Engineer: The target is a DUF2764 family protein from Empedobacter, possibly a single domain of it: MNITDANELIERNNKLLGNELKELMQLPYLFIKEELIEAINELTTSTFVDDKELMNKVRQVVFLVVEKNDLKITEKQFNSINDSVILSTFYNINDQLTQLLELEQEHLSAPPDTTLLQAGVMRLNQLGEMVTLMNLSKGDYFLAKRYGQLPYEEVFWLLSYNMISNDIEKKVNEIISKRNGVK

The starting design is a 72-residue minibinder: MDEFLERMIKLLKKLLKLLERMMEKAEEDDDDDDDDDEEEAEEEKRFLQKMWKLMRRLLKRIQKNQERNREN

Predicted starting complex, target first:
Amino acid sequence: MNITDANELIERNNKLLGNELKELMQLPYLFIKEELIEAINELTTSTFVDDKELMNKVRQVVFLVVEKNDLKITEKQFNSINDSVILSTFYNINDQLTQLLELEQEHLSAPPDTTLLQAGVMRLNQLGEMVTLMNLSKGDYFLAKRYGQLPYEEVFWLLSYNMISNDIEKKVNEIISKRNGVK
Amino acid sequence: MDEFLERMIKLLKKLLKLLERMMEKAEEDDDDDDDDDEEEAEEEKRFLQKMWKLMRRLLKRIQKNQERNREN
């Protein structure tokens, strides 16, 4: 399967949905990291009696994305869209989400800081994705909330810049320490 | 994240089976007497086959990502 086949699915979806869906990276950061992921998580933990129930849950996730795109489509019009279009839209959503998660792993992962691990930094994980934004805003809660409403791609850029900037600062400090004979 | 990827894998497997059943349904409709219905059903079958292949590739990609996370 190639890029041409994926583009055909995207074009069919856009035509039948009445407008072009934005790429996920253009939607708000917290929508992607919390609302969409949570909705998919709920879908994955559900048990399904039949295909109809599975499709209804899939439709709920797709509709969440359609609503965030502010398309001029009513819920009644959306409910009339056939299952094959809904499934192809869900595929495109998950394909894009997978790409974003891979980008995060590639660009935003750092080796664990053992001192922070000993101090219990993993306890912050209970607080969800706002921890990432709080770190970015250096503890400013209202700024962190504003970051959460920026497009995912803008927050990703900010996180990447912060990661690179911190690495450079660490290396500068290592160079200075070597010059002064201090470790 | 590892638990999320595992759940995604299970979901995609269920959706692949759903697509297979939808393709079987399109094949049954293709046997109708109306030639116009036959052409429309064949196009839907091809669309479903492309989607099945794409979703299978996504499943394998997520499985590879899960394997990589476990090694790290």
């Amino acid at each position: 399967m190639n890029i041409t086949d994926a583009n055909e699915l995207i074009e069919r979806n856009n035509k039948l949905l009445g407008n072009e869906l934005k790429e996920l990276m253009q939607l708000p950061y917290l929508f992607i990291k919390e609302e969409l992921i949570e909705a998919i998580n709920e879908l994955t933990t559900s048990t399904f009696v039949d295909d109809k129930e599975l499709m209804n849950k899939v439709r709920q996730v797709v509709f969440l994305v359609v609503e965030k795109n502010d398309l001029k489509i009513t819920e009644k019009q959306f409910n009339s869209i056939n299952d094959s279009v809904i499934l192809s839209t869900f595929y495109n959503i998950n394909d894009q989400l997978t790409q974003l998660l891979e980008l995060e792993q590639e660009h935003l992962s750092a080796p664990p800081d053992t001192t922070l691990l000993q101090a219990g930094v993993m306890r912050l994980n209970q607080l969800g994705e706002m921890v990432t934004l709080m770190n970015l805003s250096k503890g400013d809660y209202f700024l962190a909330k504003r970051y959460g409403q920026l497009p995912y791609e803008e927050v990703f850029w900010l996180l990447s810049y912060n990661m690179i900037s911190n690495d450079i600062e660490k290396k500068v400090n290592e160079i200075i320490s070597k010059r002064n004979g201090v470790k | 994240m590892d638990e999320f990827l595992e759940r995604m894998i299970k979901l995609l497997k269920k959706l692949l089976k759903l697509l297979e059943r939808m393709m079987e349904k399109a094949e049954e409709d293709d046997d109708d007497d109306d030639d116009d219905d036959e052409e429309e059903a064949e196009e839907e079958k091809r669309f479903l086959q492309k989607m099945w292949k794409l979703m299978r590739r996504l499943l394998k990609r997520i499985q590879k990502n899960q394997e990589r996370n476990r090694e790290n």

Where does it sit?

Analyst: Its two helices lie across a mostly helical site, where the target's hydrophobic Ile40, Leu54, Leu87, Phe90 and Leu101 mix with acidic Asp51, Asp95 and Glu102. All structures and binding changes here are computed predictions, not laboratory measurements. Each variant is compared with its parent, the best design so far.

Engineer: The binder's Leu18 touches target Asp51, Leu54, Met55 and Leu87. What does lysine in its place do?

Analyst: Predicted affinity falls sharply, and the binder can no longer be placed reliably. Presumably this largely hydrophobic patch cannot accommodate a charge, even with Asp51 nearby.

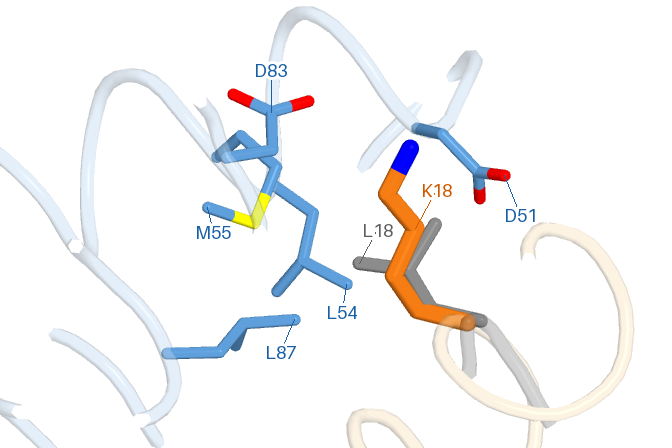
Lysine (orange) in place of Leu18 (gray), with target Asp51, Leu54, Met55 and Leu87 in blue. These views use one predicted model apiece and draw its polar contacts as dashes; the discussion ignores those that don't recur across predictions.

Engineer: And alanine in place of Met22, which rests against target Leu87?

Analyst: That is predicted to be strongly deleterious. No dependable bound arrangement emerges, but alanine is probably too short to cover Leu87.

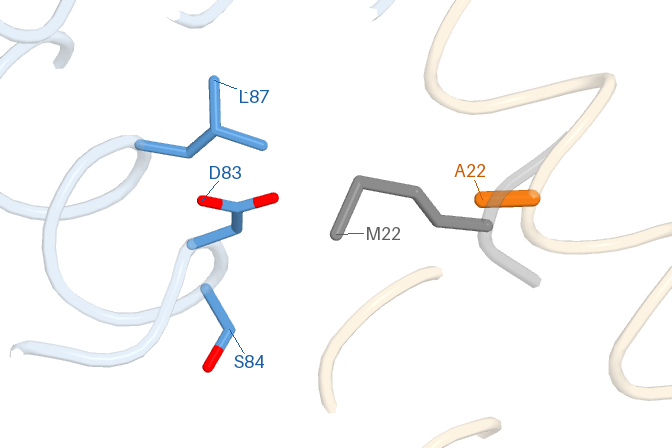
Alanine in place of Met22, near target Asp83, Ser84 and Leu87.

Engineer: Binder Leu5 has no consistent contact with the target. What about phenylalanine in its place?

Analyst: It is expected to help, and this variant becomes the parent. The ring reaches target Thr98 and Leu101, and binder Ile62 also meets Thr98, though a few contacts elsewhere drop out. The larger side chain seems to bridge a gap that leucine leaves open.

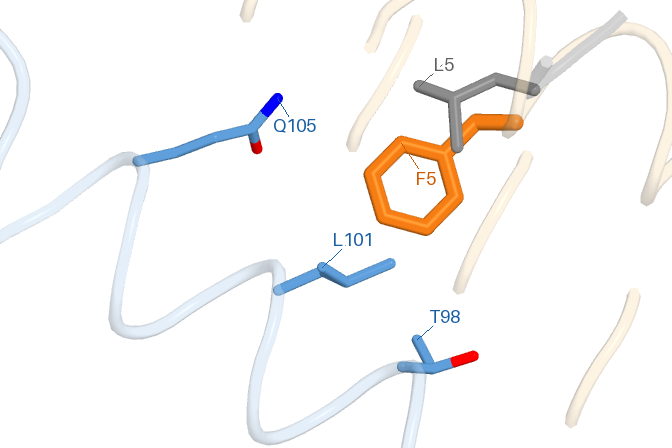
Phenylalanine in place of Leu5, with target Thr98, Leu101 and Gln105.

Engineer: What about lysine in place of the binder's own Leu54, which touches target Leu9 and Tyr91?

Analyst: The substitution is predicted to be neutral, so the parent stays. Lysine loses Leu9 but still lies against Tyr91, perhaps through the hydrocarbon part of its side chain.

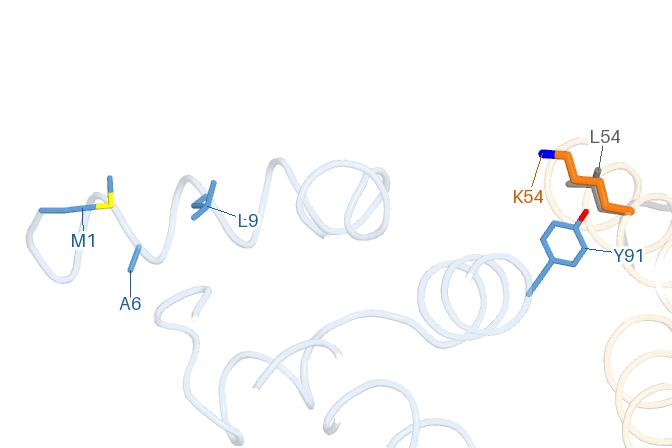
Lysine in place of binder Leu54, with target Met1, Ala6, Leu9 and Tyr91.

Engineer: Binder Phe47 contacts target Leu9, Arg12, Ser84 and Ser88, and binder Met55 contacts target Tyr91. What happens with leucine in place of Phe47 and serine in place of Met55?

Analyst: The variant is predicted to bind far worse. Leucine only grazes the two serines, Ser55 still meets Tyr91, and binder Leu18 and Met22 both leave target Leu87. The smaller side chains may let the binder shift, but neither can be blamed alone.

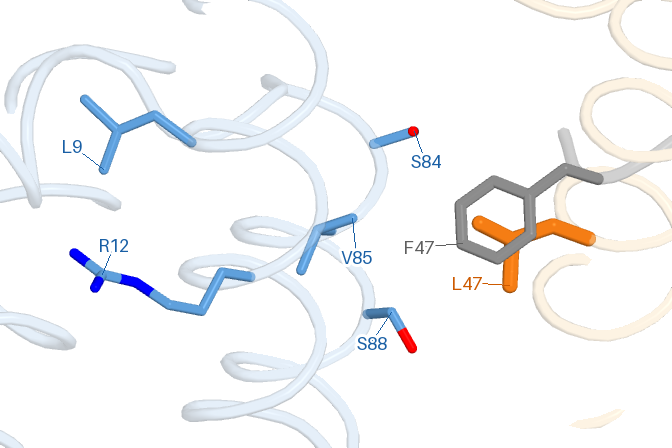
Leucine in place of Phe47, with target Leu9, Arg12, Ser84 and Ser88.

Engineer: Binder Arg7 hydrogen-bonds to target Asn41 and touches Thr44. How does asparagine fare in its place?

Analyst: Predicted affinity is about the same, and arginine stays. Asparagine keeps the Thr44 contact without the hydrogen bond, suggesting that the bond contributes little.

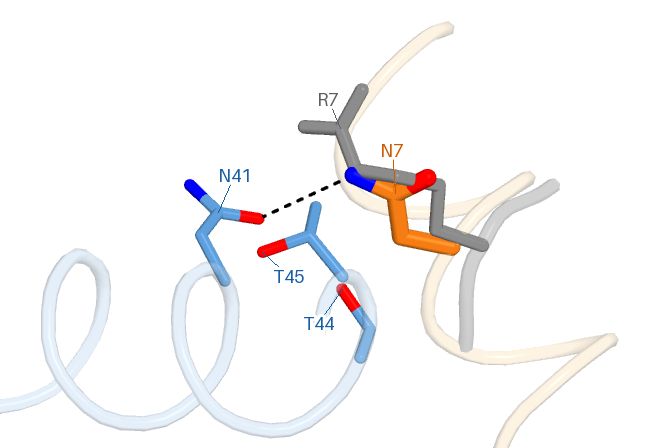
Asparagine in place of Arg7, with target Asn41, Thr44 and Thr45.

Engineer: What about glutamine in place of Leu18, which in this parent meets target Asp51, Leu54 and Leu87?

Analyst: It is expected to hurt badly. Glutamine touches target Asp51 and Met55 but loses both leucines. Since it is uncharged, the likely problem it shares with lysine is a polar tip against a hydrophobic surface.

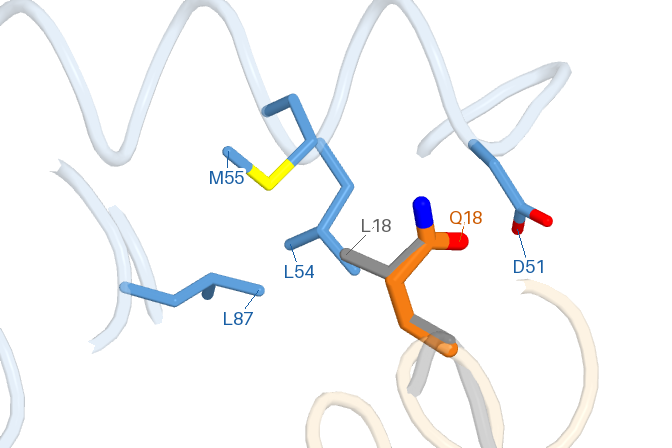
Glutamine in place of Leu18, with target Asp51, Leu54, Met55 and Leu87.

Engineer: And methionine in place of Asn65, which hydrogen-bonds to target Glu102?

Analyst: Predicted affinity falls. Methionine lies against target Leu101 and Glu102 without that bond, while binder Met1 and Phe5 lose Leu101, and Phe5 also loses target Thr98. It may be competing for surface that the first helix already covers.

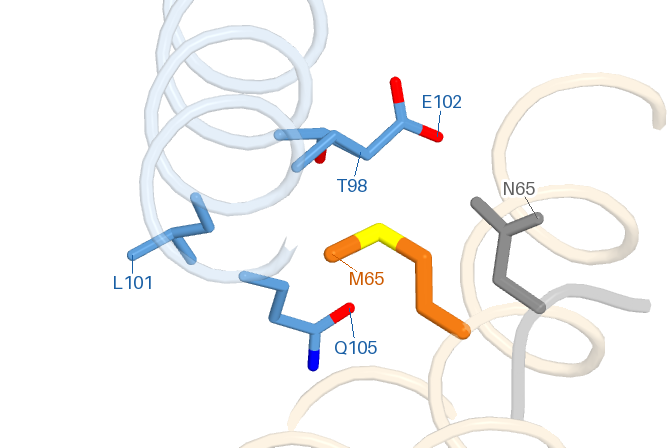
Methionine in place of Asn65, with target Thr98, Leu101, Glu102 and Gln105.

Engineer: Consider phenylalanine in place of Leu11 with alanine in place of binder Leu54. The first leucine touches target Leu43, Thr44 and Phe90, and the second touches target Leu9 and Tyr91.

Analyst: The pair is predicted to be beneficial, and both join Phe5 in the new parent. Phe11 keeps the old contacts and adds target Phe48 and Leu54, while Ala54 still meets Tyr91. Fuller packing by the ring is a plausible reason, although the two effects are not separated.

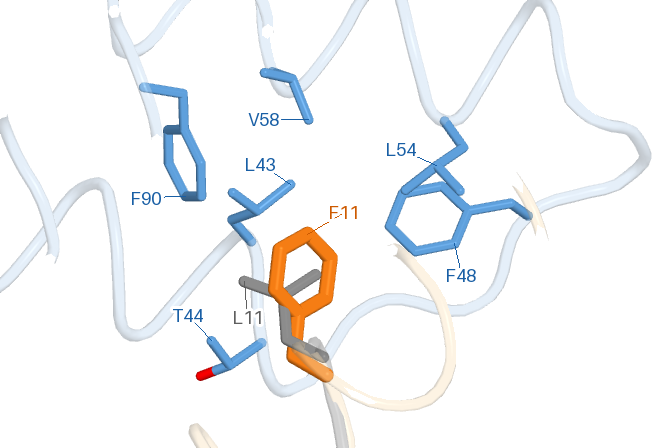
Phenylalanine in place of Leu11, among target Leu43, Thr44, Phe48, Leu54 and Phe90.

Engineer: What about alanine in place of Asp33, a binder loop residue with no stable target contact?

Analyst: No real change in binding is predicted, so it is not kept. Alanine makes no lasting contact either, as befits a position away from the interface.

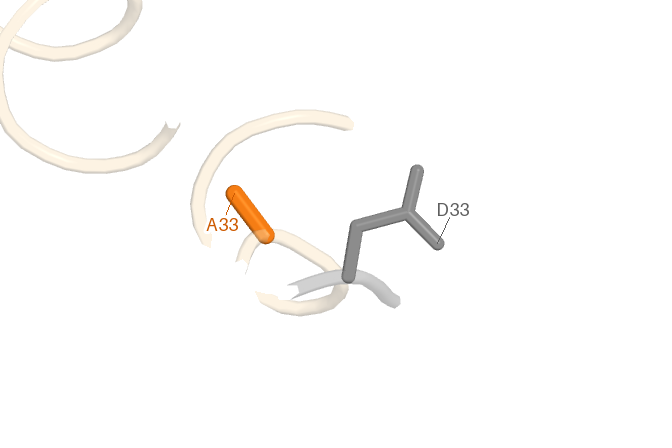
Alanine in place of Asp33, with no target residue close enough to draw.

Engineer: Binder Phe5 now touches target Thr98, Leu101, Glu102 and Gln105, and binder Leu18 touches target Asp51, Leu54, Met55 and Leu87. What about tryptophan in place of Phe5 plus alanine in place of Leu18?

Analyst: Together they are expected to hurt. Tryptophan retains only Thr98 and Leu101, and alanine scarcely reaches target Asp51 and Leu54. Binder Phe11 and Leu15 also lose that leucine. A cavity at position 18 would fit its earlier sensitivity, but tryptophan may contribute.

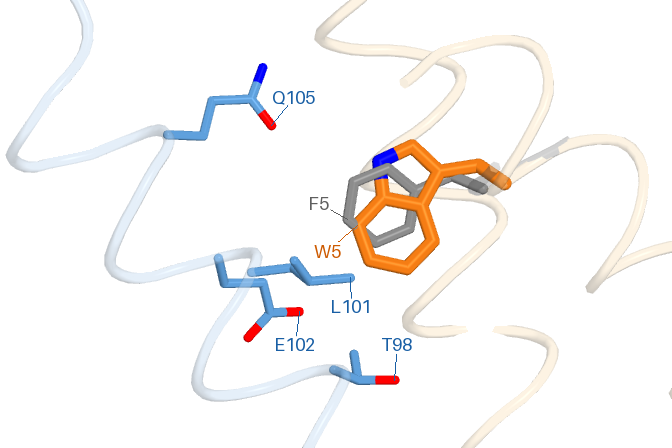
Tryptophan in place of Phe5, with target Thr98, Leu101, Glu102 and Gln105.

Engineer: In this parent, Arg7 hydrogen-bonds to target Asn41 and touches Thr45. What does asparagine in its place do here?

Analyst: It is again predicted to be neutral, leaving the parent unchanged. Asparagine keeps Thr45, and the lost bond may be one that water readily replaces. Binder Phe5 also sheds some contacts, without evident cost.

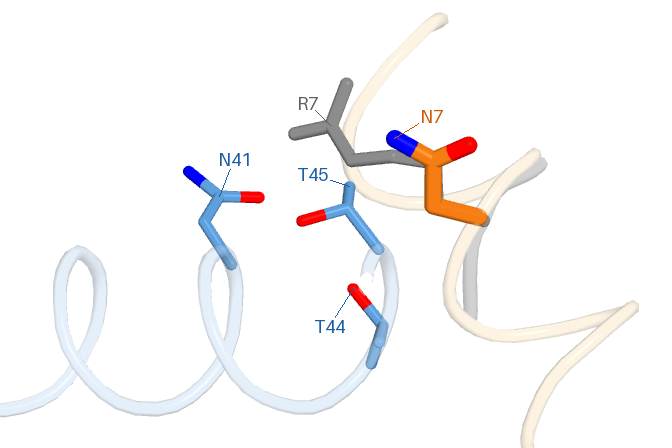
Asparagine in place of Arg7, beside target Asn41, Thr44 and Thr45.

Engineer: Binder Arg61 forms salt bridges with target Asp95 and Glu102 and a hydrogen bond to Thr98. What about histidine in its place?

Analyst: Predicted affinity holds roughly level, and the parent stands. Histidine touches and hydrogen-bonds to Glu102, with the salt bridges gone. Such bridges may yield little net gain, because the charges must give up water to pair.

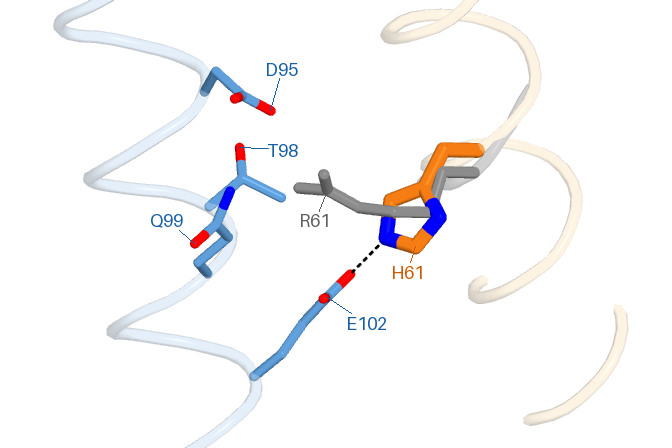
Histidine in place of Arg61, with target Asp95, Thr98, Gln99 and Glu102.

Engineer: And glutamate in place of Asp2, with lysine in place of Arg21? Asp2 just brushes target Gln105, while Arg21 forms a salt bridge with target Asp51.

Analyst: The variant is predicted to bind about as well as the parent, and neither substitution is kept. Glu2 has no steady partner, and lysine preserves the bridge, so both changes appear conservative.

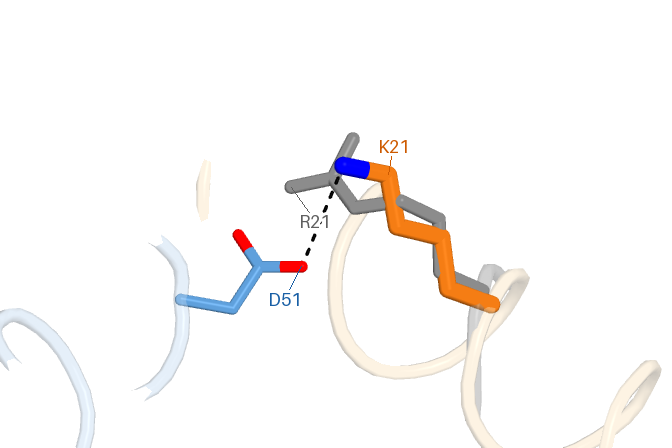
Lysine in place of Arg21, with target Asp51.

Engineer: What about valine in place of Phe4, which lies against target Ile37, Ile40 and Leu101?

Analyst: That is predicted to be deleterious. Valine loses both isoleucines and only skims target Asn41 and Leu101. It is probably too small to span this hydrophobic patch.

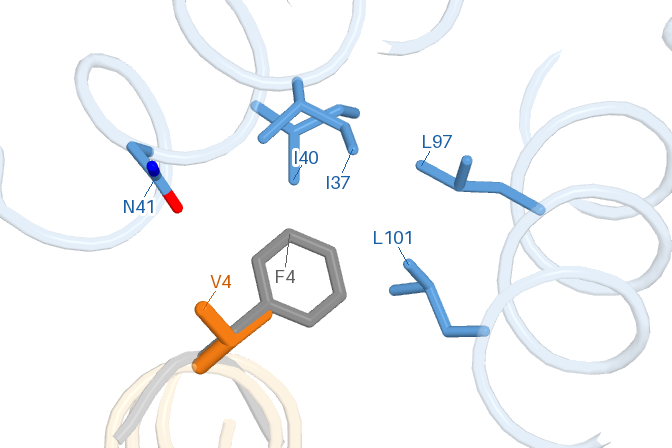
Valine in place of Phe4, with target Ile37, Ile40, Asn41 and Leu101.

Engineer: And tyrosine in place of Phe47, now touching target Ser84 and Ser88?

Analyst: It is expected to make little difference, so phenylalanine stays. Tyrosine keeps both contacts and adds a hydrogen bond to Ser88, which may merely replace one to water.

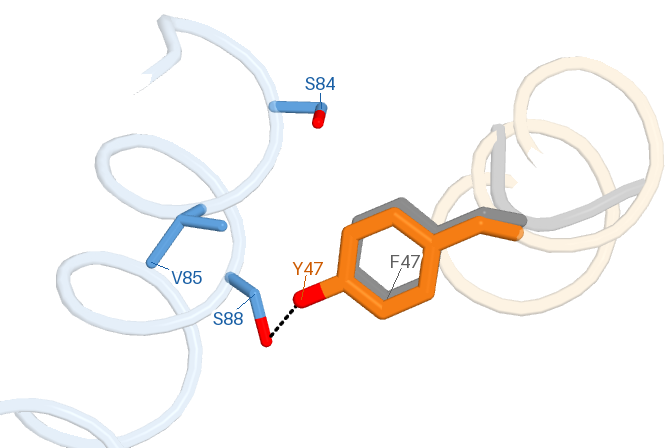
Tyrosine in place of Phe47, with target Ser84, Val85 and Ser88.

Engineer: What about asparagine in place of Arg7 with serine in place of Asn65? Arg7 meets target Asn41 and Thr45, and Asn65 touches and hydrogen-bonds to target Glu102.

Analyst: The combination is predicted to be neutral and is not carried forward. Asn7 keeps Thr45, while serine hardly reaches Glu102. That bond thus looks dispensable, pointing to bulk as methionine's earlier problem. Binder Phe5 loses contacts here too, but retains target Leu101.

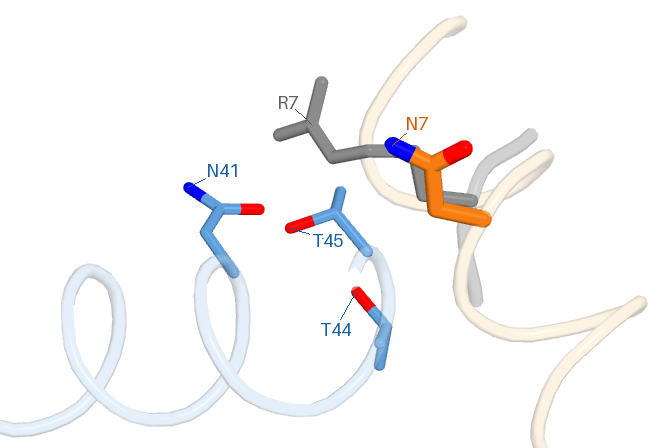
Asparagine in place of Arg7, near target Asn41, Thr44 and Thr45.

Engineer: And alanine in place of Glu44, which hydrogen-bonds to target Ser84?

Analyst: Predicted affinity is essentially unchanged, and the parent remains. Alanine has no persistent target contact, so this hydrogen bond also seems to add little.

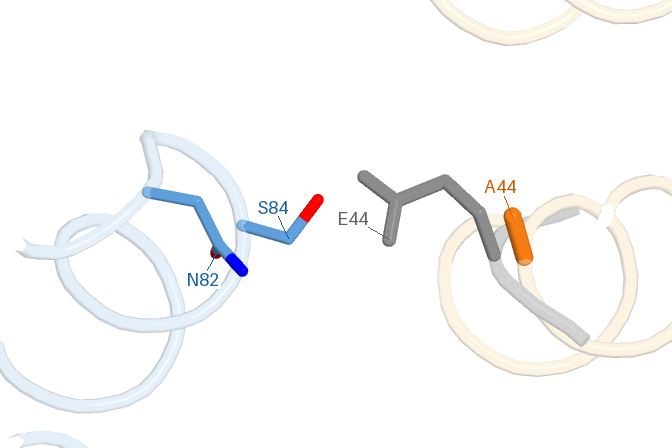
Alanine in place of Glu44, with target Asn82 and Ser84.

Engineer: Which design is best overall?

Analyst: The one with phenylalanine in place of both Leu5 and Leu11, and alanine in place of binder Leu54. It is predicted to bind far better than the start, with a confidently modelled interface. Its sequence is: MDEFFERMIKFLKKLLKLLERMMEKAEEDDDDDDDDDEEEAEEEKRFLQKMWKAMRRLLKRIQKNQERNREN

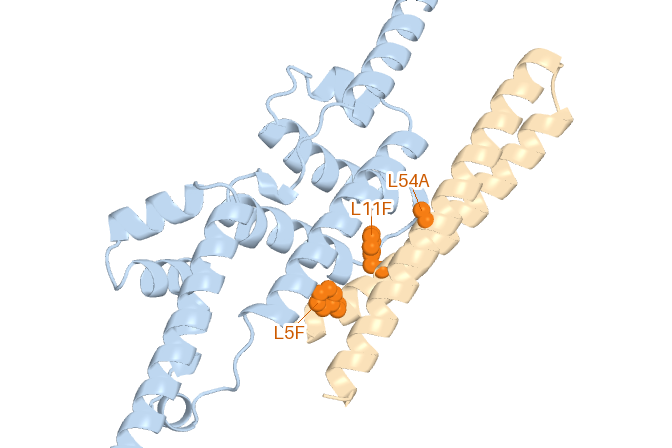
The final complex, with the target pale blue, the binder pale orange and the side chains that differ from the start as orange spheres.

Engineer: So what does this target want from a binder?

Analyst: The predictions favor large hydrophobic side chains along the binder's first helix. Phe4 covers target Ile37 and Ile40, Phe5 reaches target Thr98 and Leu101, and Phe11, introduced alongside Ala54, sits among target Leu43, Phe48 and Phe90. Binder Leu18 and Met22 cover target Leu87. On the second helix, either phenylalanine or tyrosine suits position 47, and position 54 is tolerant.

Polar contacts from binder positions 7, 44, 61 and 65 look replaceable, and either arginine or lysine serves at 21. The predictions disfavor polar or charged residues at 18, small ones at 4 or 22, and methionine at 65, as well as shrinking 47 and 55 together or pairing tryptophan at 5 with alanine at 18.